Researcher: The target is a dodecin domain-containing protein.

Target sequence: MSSVAKIIEVIGVSSKGWEDAAQTAINEAKKTVHGIHGIKIQDMTADIDNAGNIVRYKTTVKISFGVER

Starting nanobody, numbered sequentially: QVQLVETGGGLVQPGGSLKLSCAASGSISSFDLLGWYRQAPGKQRELVATMLSDGRTASEDSVKGRFTISRDNAKNTVYLQMNSLKPEDTAVYYCNAFKIGLDGKTYWGQGTQVTVSS

Predicted complex (target, then binder):
């Protein structure tokens, strides 16, 4: 028997840190996706203002979930 | 239920170096992000540097090139090597560990004071 999983990438945003941004992304994904069984941090970036201060942390999370055939 | 304890803080002259240590009561290899934050008096806590489980790191621009995060999995310890210290680096430094999940958990140490005085 074969099975298929779908993968989405979600970007979470936070003013606190990359870990909070990651959890934000997961919390949003949970609203629309069922059966999450894989989660990993794919990337971390930041928005910077003109003074060089980080104003937003962005964490890209790769989420896999099951799809039945 | 993981405890994080920071050590290595102290008083240092501008241009000096310090190495902070963060000892964990459990395995640090199980965390997805390990990091250091700092908080100066009257300011919000800010991220300094972080490390993913695969070894990739990221840091705030103001410390880039001067601070290096590292870890020793065998000793369950995270480090922050701080070079070319400036008075504006004066803060309480906190160790942070994060495990990603449906209800992810963040752990914080109690902090260690770093003072850079001219």
């Amino acid at each position: 028997m074969s099975s298929v999983a779908k993968i989405i990438e979600v970007i979470g945003v936070s003013s606190k840190g990359w870990e909070d941004a990651a959890q934000t992304a997961i919390n949003e994904a949970k609203k629309t996706v069922h059966g999450i069984h894989g989660i990993k941090i794919q990337d971390m970036t930041a928005d910077i203002d003109n003074a060089g201060n980080i104003v937003r942390y962005k964490t890209t999370v790769k989420i896999s979930f099951g799809v039945e055939r | 239920q993981v405890q994080l304890v920071e050590t290595g803080g102290g008083l240092v002259q501008p241009g000096g170096s310090l190495k902070l240590s963060c000892a964990a009561s459990g395995s640090i290899s199980s965390f997805d992000l390990l990091g250091w934050y700092r908080q100066a008096p009257g300011k919000q806590r800010e991220l300094v540097a972080t490390m993913l489980s695969d070894g990739r790191t990221a840091s705030e621009d103001s410390v880039k090139g001067r601070f290096t995060i590292s870890r020793d999995n065998a000793k369950n310890t995270v480090y922050l090597q701080m070079n070319s210290l400036k008075p504006e680096d004066t803060a309480v430094y906190y160790c942070n560990a994060f495990k990603i999940g449906l209800d992810g958990k963040t752990y914080w140490g109690q902090g260690t004071q770093v003072t850079v005085s001219s």

Modeller: All structures and binding outcomes here are computed predictions, not measurements.

Researcher: What does L102K+G104A do in the nanobody's CDR3?

Modeller: Predicted binding is essentially unchanged. Neither design docks convincingly, so there are no contacts to compare, and the start remains the running best.

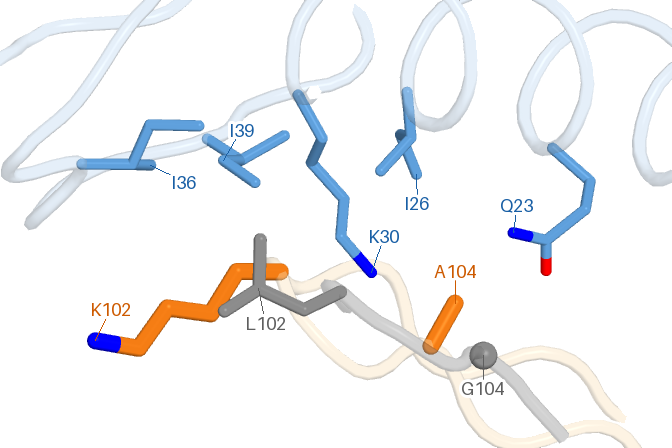
L102K+G104A near target Q23, I26 and K30, with old side chains gray, new ones orange and target residues blue. Dashes in these pictures mark polar contacts in a single prediction; a bond that most other predictions lack is treated as absent in the text.

Researcher: And L33P+L52F, in CDR1 and CDR2?

Modeller: It underperforms in silico. Proline restricts the backbone and phenylalanine adds bulk, but without a reliable pose the cause is unclear.

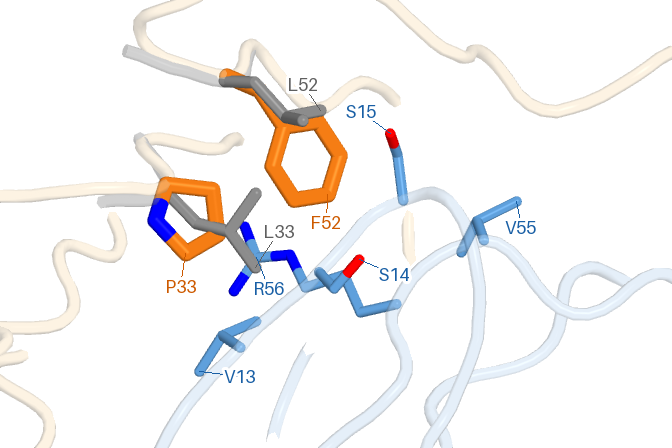
L33P+L52F near target V13, S14 and S15, with the old binder overlaid on the new pose.

Researcher: What about tyrosines, L33Y+G104Y?

Modeller: That is predicted to bind worse. The placement stays uncertain, so contacts offer no explanation.

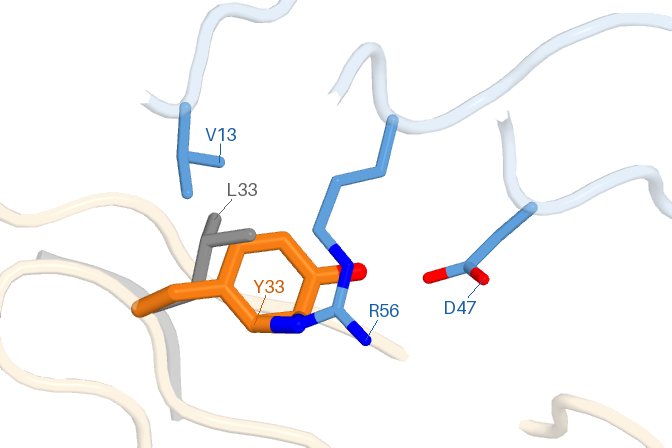
L33Y near target V13, D47 and R56, with the old binder overlaid on the new pose.

Researcher: How does D32S+F98R fare?

Modeller: It is a predicted loss. These swaps make CDR1 and CDR3 more positive, but there is still no dependable interface to interpret.

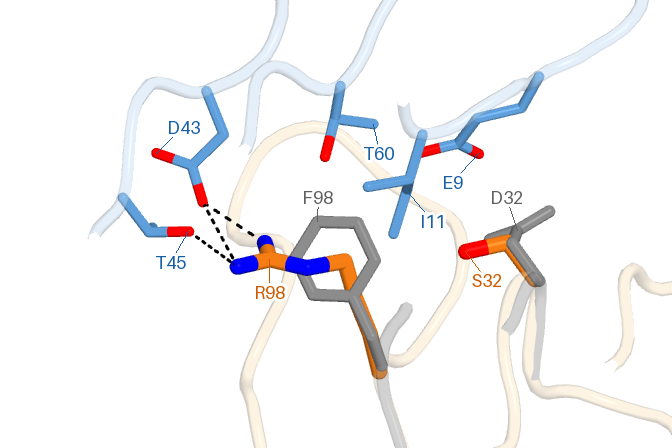
D32S+F98R near target E9, D43 and T45, with the old binder overlaid on the new pose.

Researcher: What comes of L33F+I100L?

Modeller: It outperforms the start in silico and becomes the running best. A credible pose now appears. Binder F33 rests against W18, E19 and A22 of a target helix and I41 of a strand, while binder L100 nestles among target A22, Q23, I26, I39 and I41. A flat ring and a leucine plausibly suit this largely hydrophobic patch, though their contributions cannot be separated.

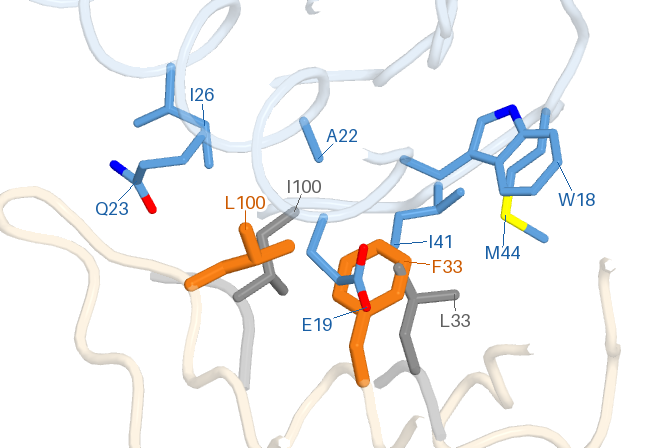
L33F+I100L beside target W18, A22, I26 and I41.

Researcher: From there, A58R+G104A?

Modeller: It is predicted to bind far worse, with no trustworthy pose. In CDR2, A58 lay against target W18 and M44, while G104 only grazed target Q23. Arginine needs more room and alanine limits backbone freedom, so either could be responsible.

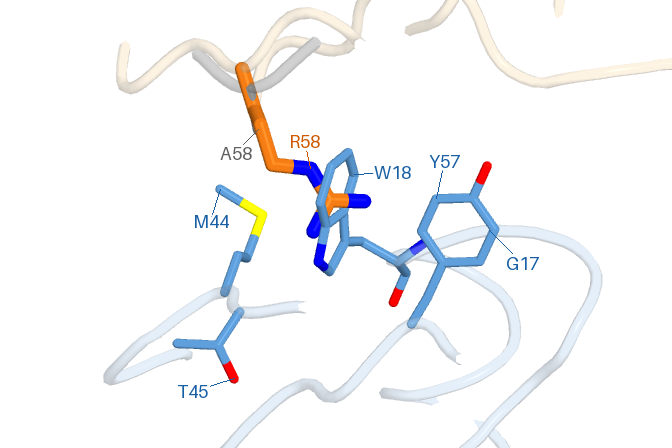
A58R near target W18 and M44, overlaid on the earlier pose.

Researcher: And S59D+L100I?

Modeller: That brings a large predicted loss, and the docking becomes uncertain. In CDR2, S59 merely brushed target W18, whereas L100 was well embedded. Isoleucine branches closer to the backbone and may fit that hollow poorly, though the added charge could matter too.

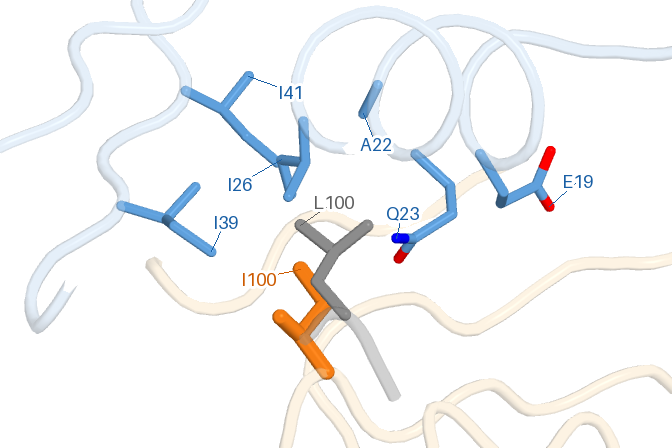
L100I near target A22, I26 and I41, overlaid on the earlier pose.

Researcher: What about L100I+D103H?

Modeller: It underperforms badly in silico, again without a settled pose. Histidine removes the negative charge that paired binder D103 with target K30. The repeated loss with I100 also suggests that shape matters there as much as hydrophobicity.

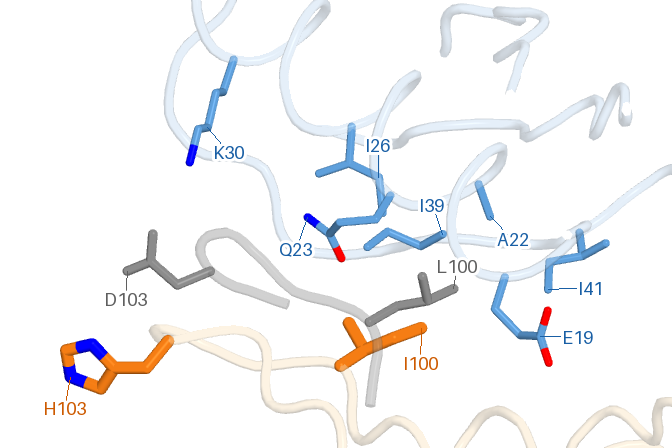
L100I+D103H near target I26, K30 and I41, overlaid on the earlier pose.

Researcher: What does T50I+L52I do in CDR2?

Modeller: It gives a predicted gain and is the new running best. T50 only skimmed target W18, E19 and M44, whereas I50 presses against W18 and M44. I52 keeps leucine's contacts with target I41 and M44. Replacing a hydroxyl with hydrocarbon beside tryptophan and methionine may explain the gain, though neither swap is tested alone.

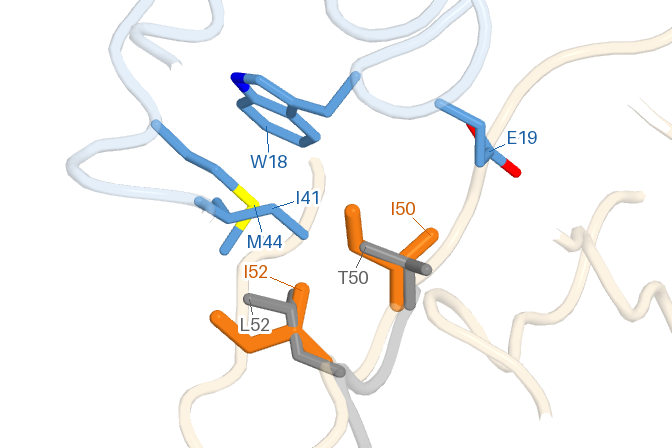
T50I+L52I beside target W18, I41 and M44.

Researcher: How about F33W+L102V?

Modeller: Predicted binding is far worse, and no clear pose remains. Tryptophan may be too large for F33's place between the target's helix and strand. L102 lay against target K30 and I36 and made a backbone hydrogen bond to K30, which valine could disturb.

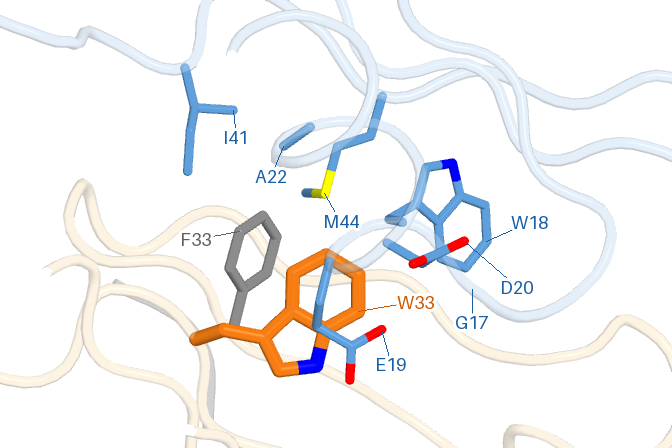
F33W near target W18, A22 and I41, overlaid on the earlier pose.

Researcher: And F33L+F98S?

Modeller: The predicted loss is large, and the pose turns unreliable. F33's ring covered target W18 and its neighbours, and F98's covered target E19 and Q23. Smaller side chains probably leave that helix poorly covered.

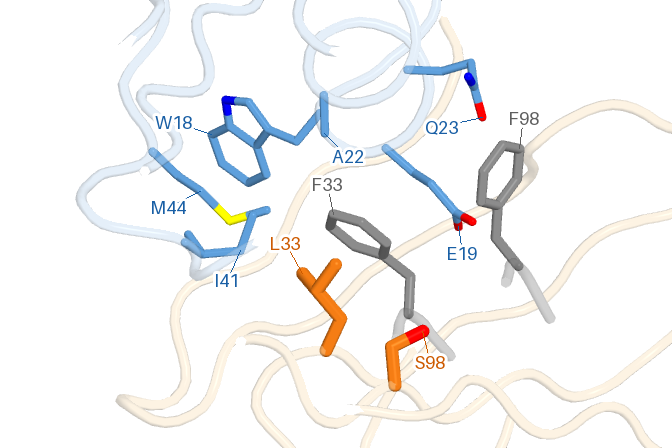
F33L+F98S near target W18, E19 and Q23.

Researcher: What happens with R56M+G101M?

Modeller: It is predicted to bind much worse and loses its defined placement. In CDR2, R56 hydrogen-bonded to the backbone of target I41 and Q42, which methionine's side chain cannot do. G101's backbone bonded to target Q23, and added bulk may upset that loop.

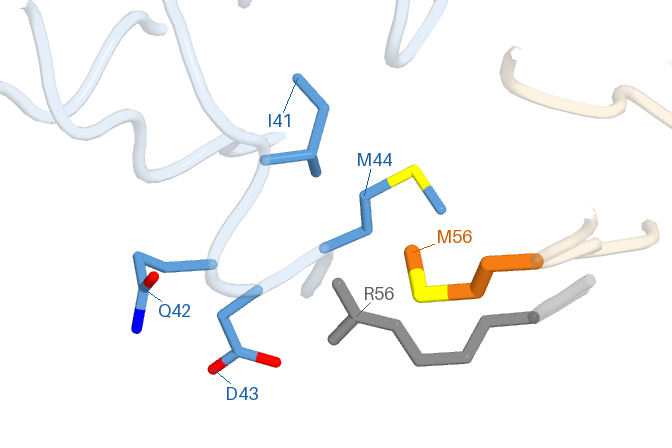
R56M near target I41, Q42 and D43.

Researcher: And F33G+L100V?

Modeller: That underperforms heavily in silico, with no convincing pose. Both swaps remove hydrocarbon from the patch around target A22 and I41, probably leaving gaps.

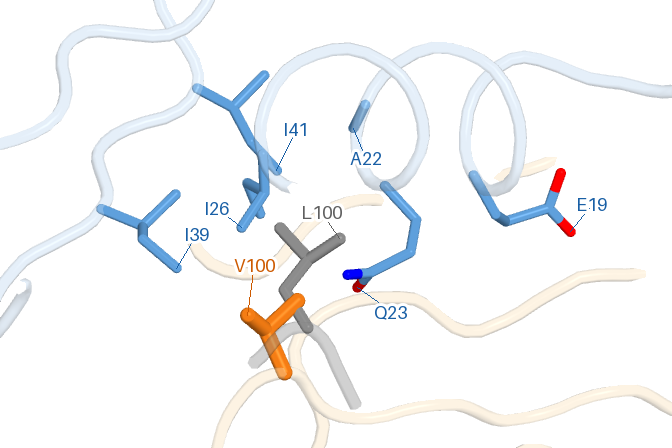
L100V near target A22, I26 and I41, overlaid on the earlier pose.

Researcher: What about R56M+L100Q?

Modeller: A large predicted loss follows, and the pose is unresolved. R56's hydrogen-bond donors go again, while glutamine brings a polar amide to where leucine met target I26, I39 and I41. Either could be costly.

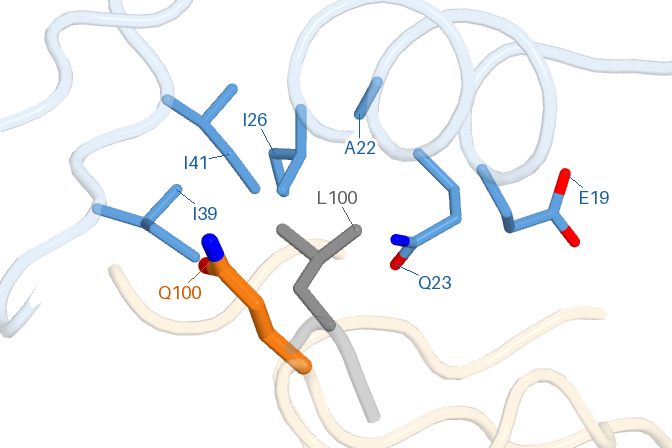
L100Q near target I26, I39 and I41, overlaid on the earlier pose.

Researcher: How does A58R+L102D fare?

Modeller: It is predicted to bind better and becomes the running best. R58 keeps alanine's contacts with target W18 and M44, adding a salt bridge to D43 and a hydrogen bond to M44's backbone. D102 gives up leucine's packing on target K30 and I36, but keeps the backbone bond to K30 and adds a salt bridge to it. Matching charges at both ends of the site plausibly helps.

Elsewhere, binder G104 gains a backbone bond to target Q23, and binder I50 trades target M44 for E19. Packing is lost between binder Y37 and target E19, and between binder E60 and target I54. Since R58 fits here, the earlier A58R+G104A loss may reflect G104A or the different CDR2 neighbours.

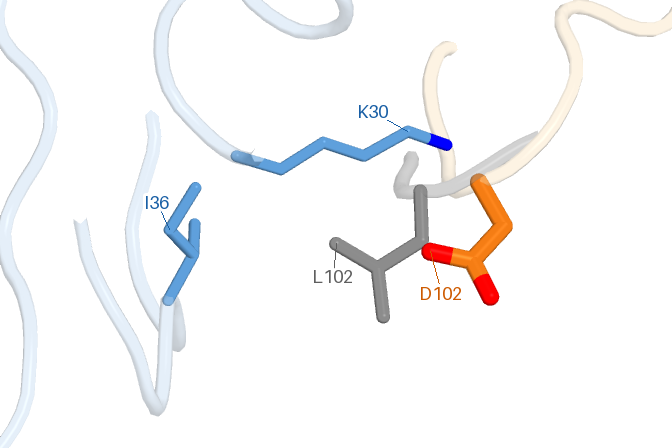
L102D beside target K30 and I36.

Researcher: And I50Y+I52M?

Modeller: It falls far behind in silico. The pose shifts, with Y50 meeting target M44 instead of W18 and E19, and M52 keeping I41 but losing M44. Binder F33 leaves target W18, E19 and A22 for M44. New contacts, including binder D54's salt bridge to target K40, apparently do not compensate. The larger side chains may push the nanobody off the helix.

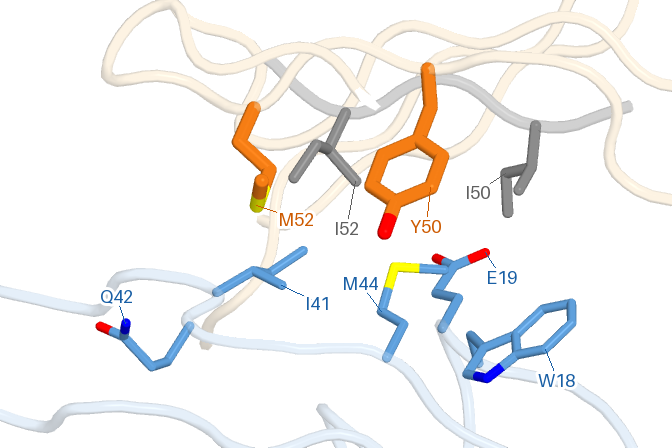
I50Y+I52M near target W18, I41 and M44.

Researcher: What does N96D+L100M do in CDR3?

Modeller: It is predicted to bind far worse, with uncertain docking. N96 lightly touched target E19, which aspartate could repel. Flexible methionine may also fit less snugly than leucine against target A22, Q23 and I26.

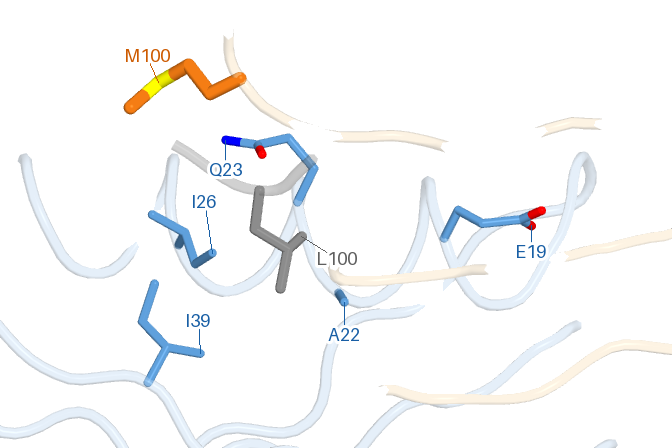
L100M near target A22, Q23 and I26, overlaid on the earlier pose.

Researcher: And F33L+G104S?

Modeller: The result is a large predicted loss, with no secure pose. F33's ring is removed again, and serine may disfavor the loop shape that lets G104's backbone bond to target Q23.

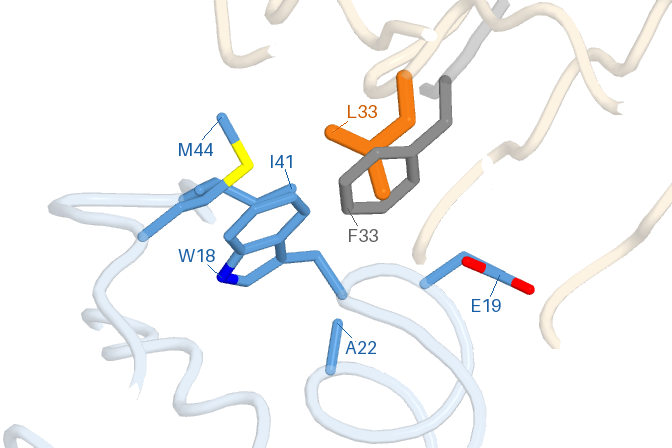
F33L near target W18, A22 and I41.

Researcher: What about I52L+R58E?

Modeller: It underperforms sharply in silico and has no reliable pose. Glutamate puts a negative charge where R58 paired with target D43, and cannot donate its hydrogen bond to M44's backbone. L52 contacted target I41 and M44 in an earlier design, so the charge reversal is the likelier cause.

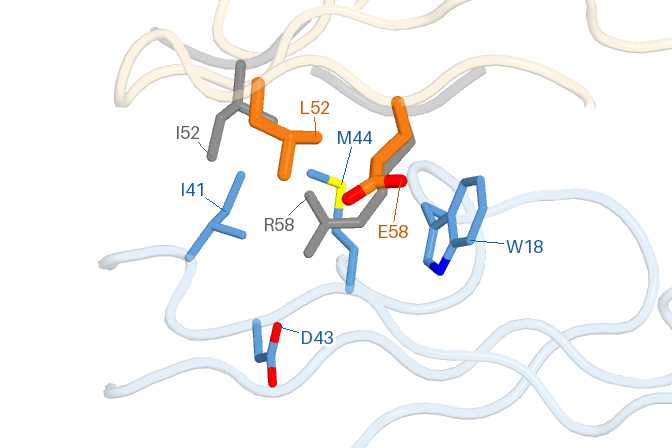
I52L+R58E near target I41, D43 and M44, overlaid on the earlier pose.

Researcher: Which design is best overall?

Modeller: The one carrying L33F+T50I+L52I+A58R+I100L+L102D. It is predicted to bind far better than the start, with moderate confidence in its interface.

Final sequence: QVQLVETGGGLVQPGGSLKLSCAASGSISSFDFLGWYRQAPGKQRELVAIMISDGRTRSEDSVKGRFTISRDNAKNTVYLQMNSLKPEDTAVYYCNAFKLGDDGKTYWGQGTQVTVSS

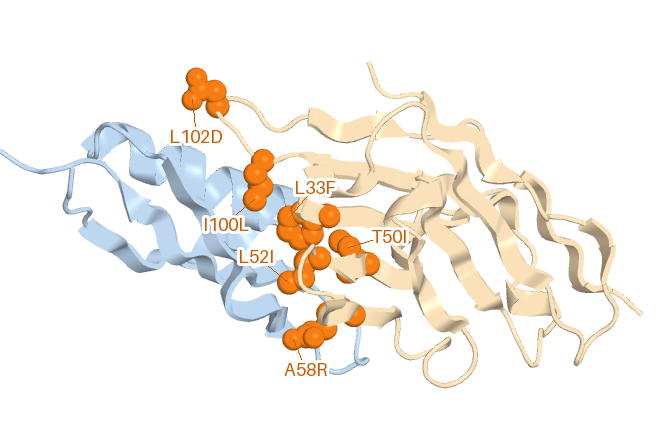
The final complex, with the target pale blue, the binder pale orange and side chains differing from the start as orange spheres.

Researcher: What does this target want from a binder?

Modeller: The predictions favor a fitted hydrophobic centre over target W18, A22, I26, I41 and M44. The binder supplies phenylalanine at 33, leucine at 100 and isoleucines at 50 and 52, supported by F98 and framework L47.

Around that centre, they favor polar partners. Binder R56 bonds to the target strand's backbone, R58 pairs with target D43, D102 pairs with target K30, and framework Y37 bonds to target E19. Binder glycines 101 and 104 offer backbone bonds to target Q23.

Every swap was paired with another, so the cautions are inferences. The predictions argue against replacing F33 or L100 even with similar residues, enlarging 50 and 52, removing R56, replacing those glycines, or placing acids near target E19 and D43.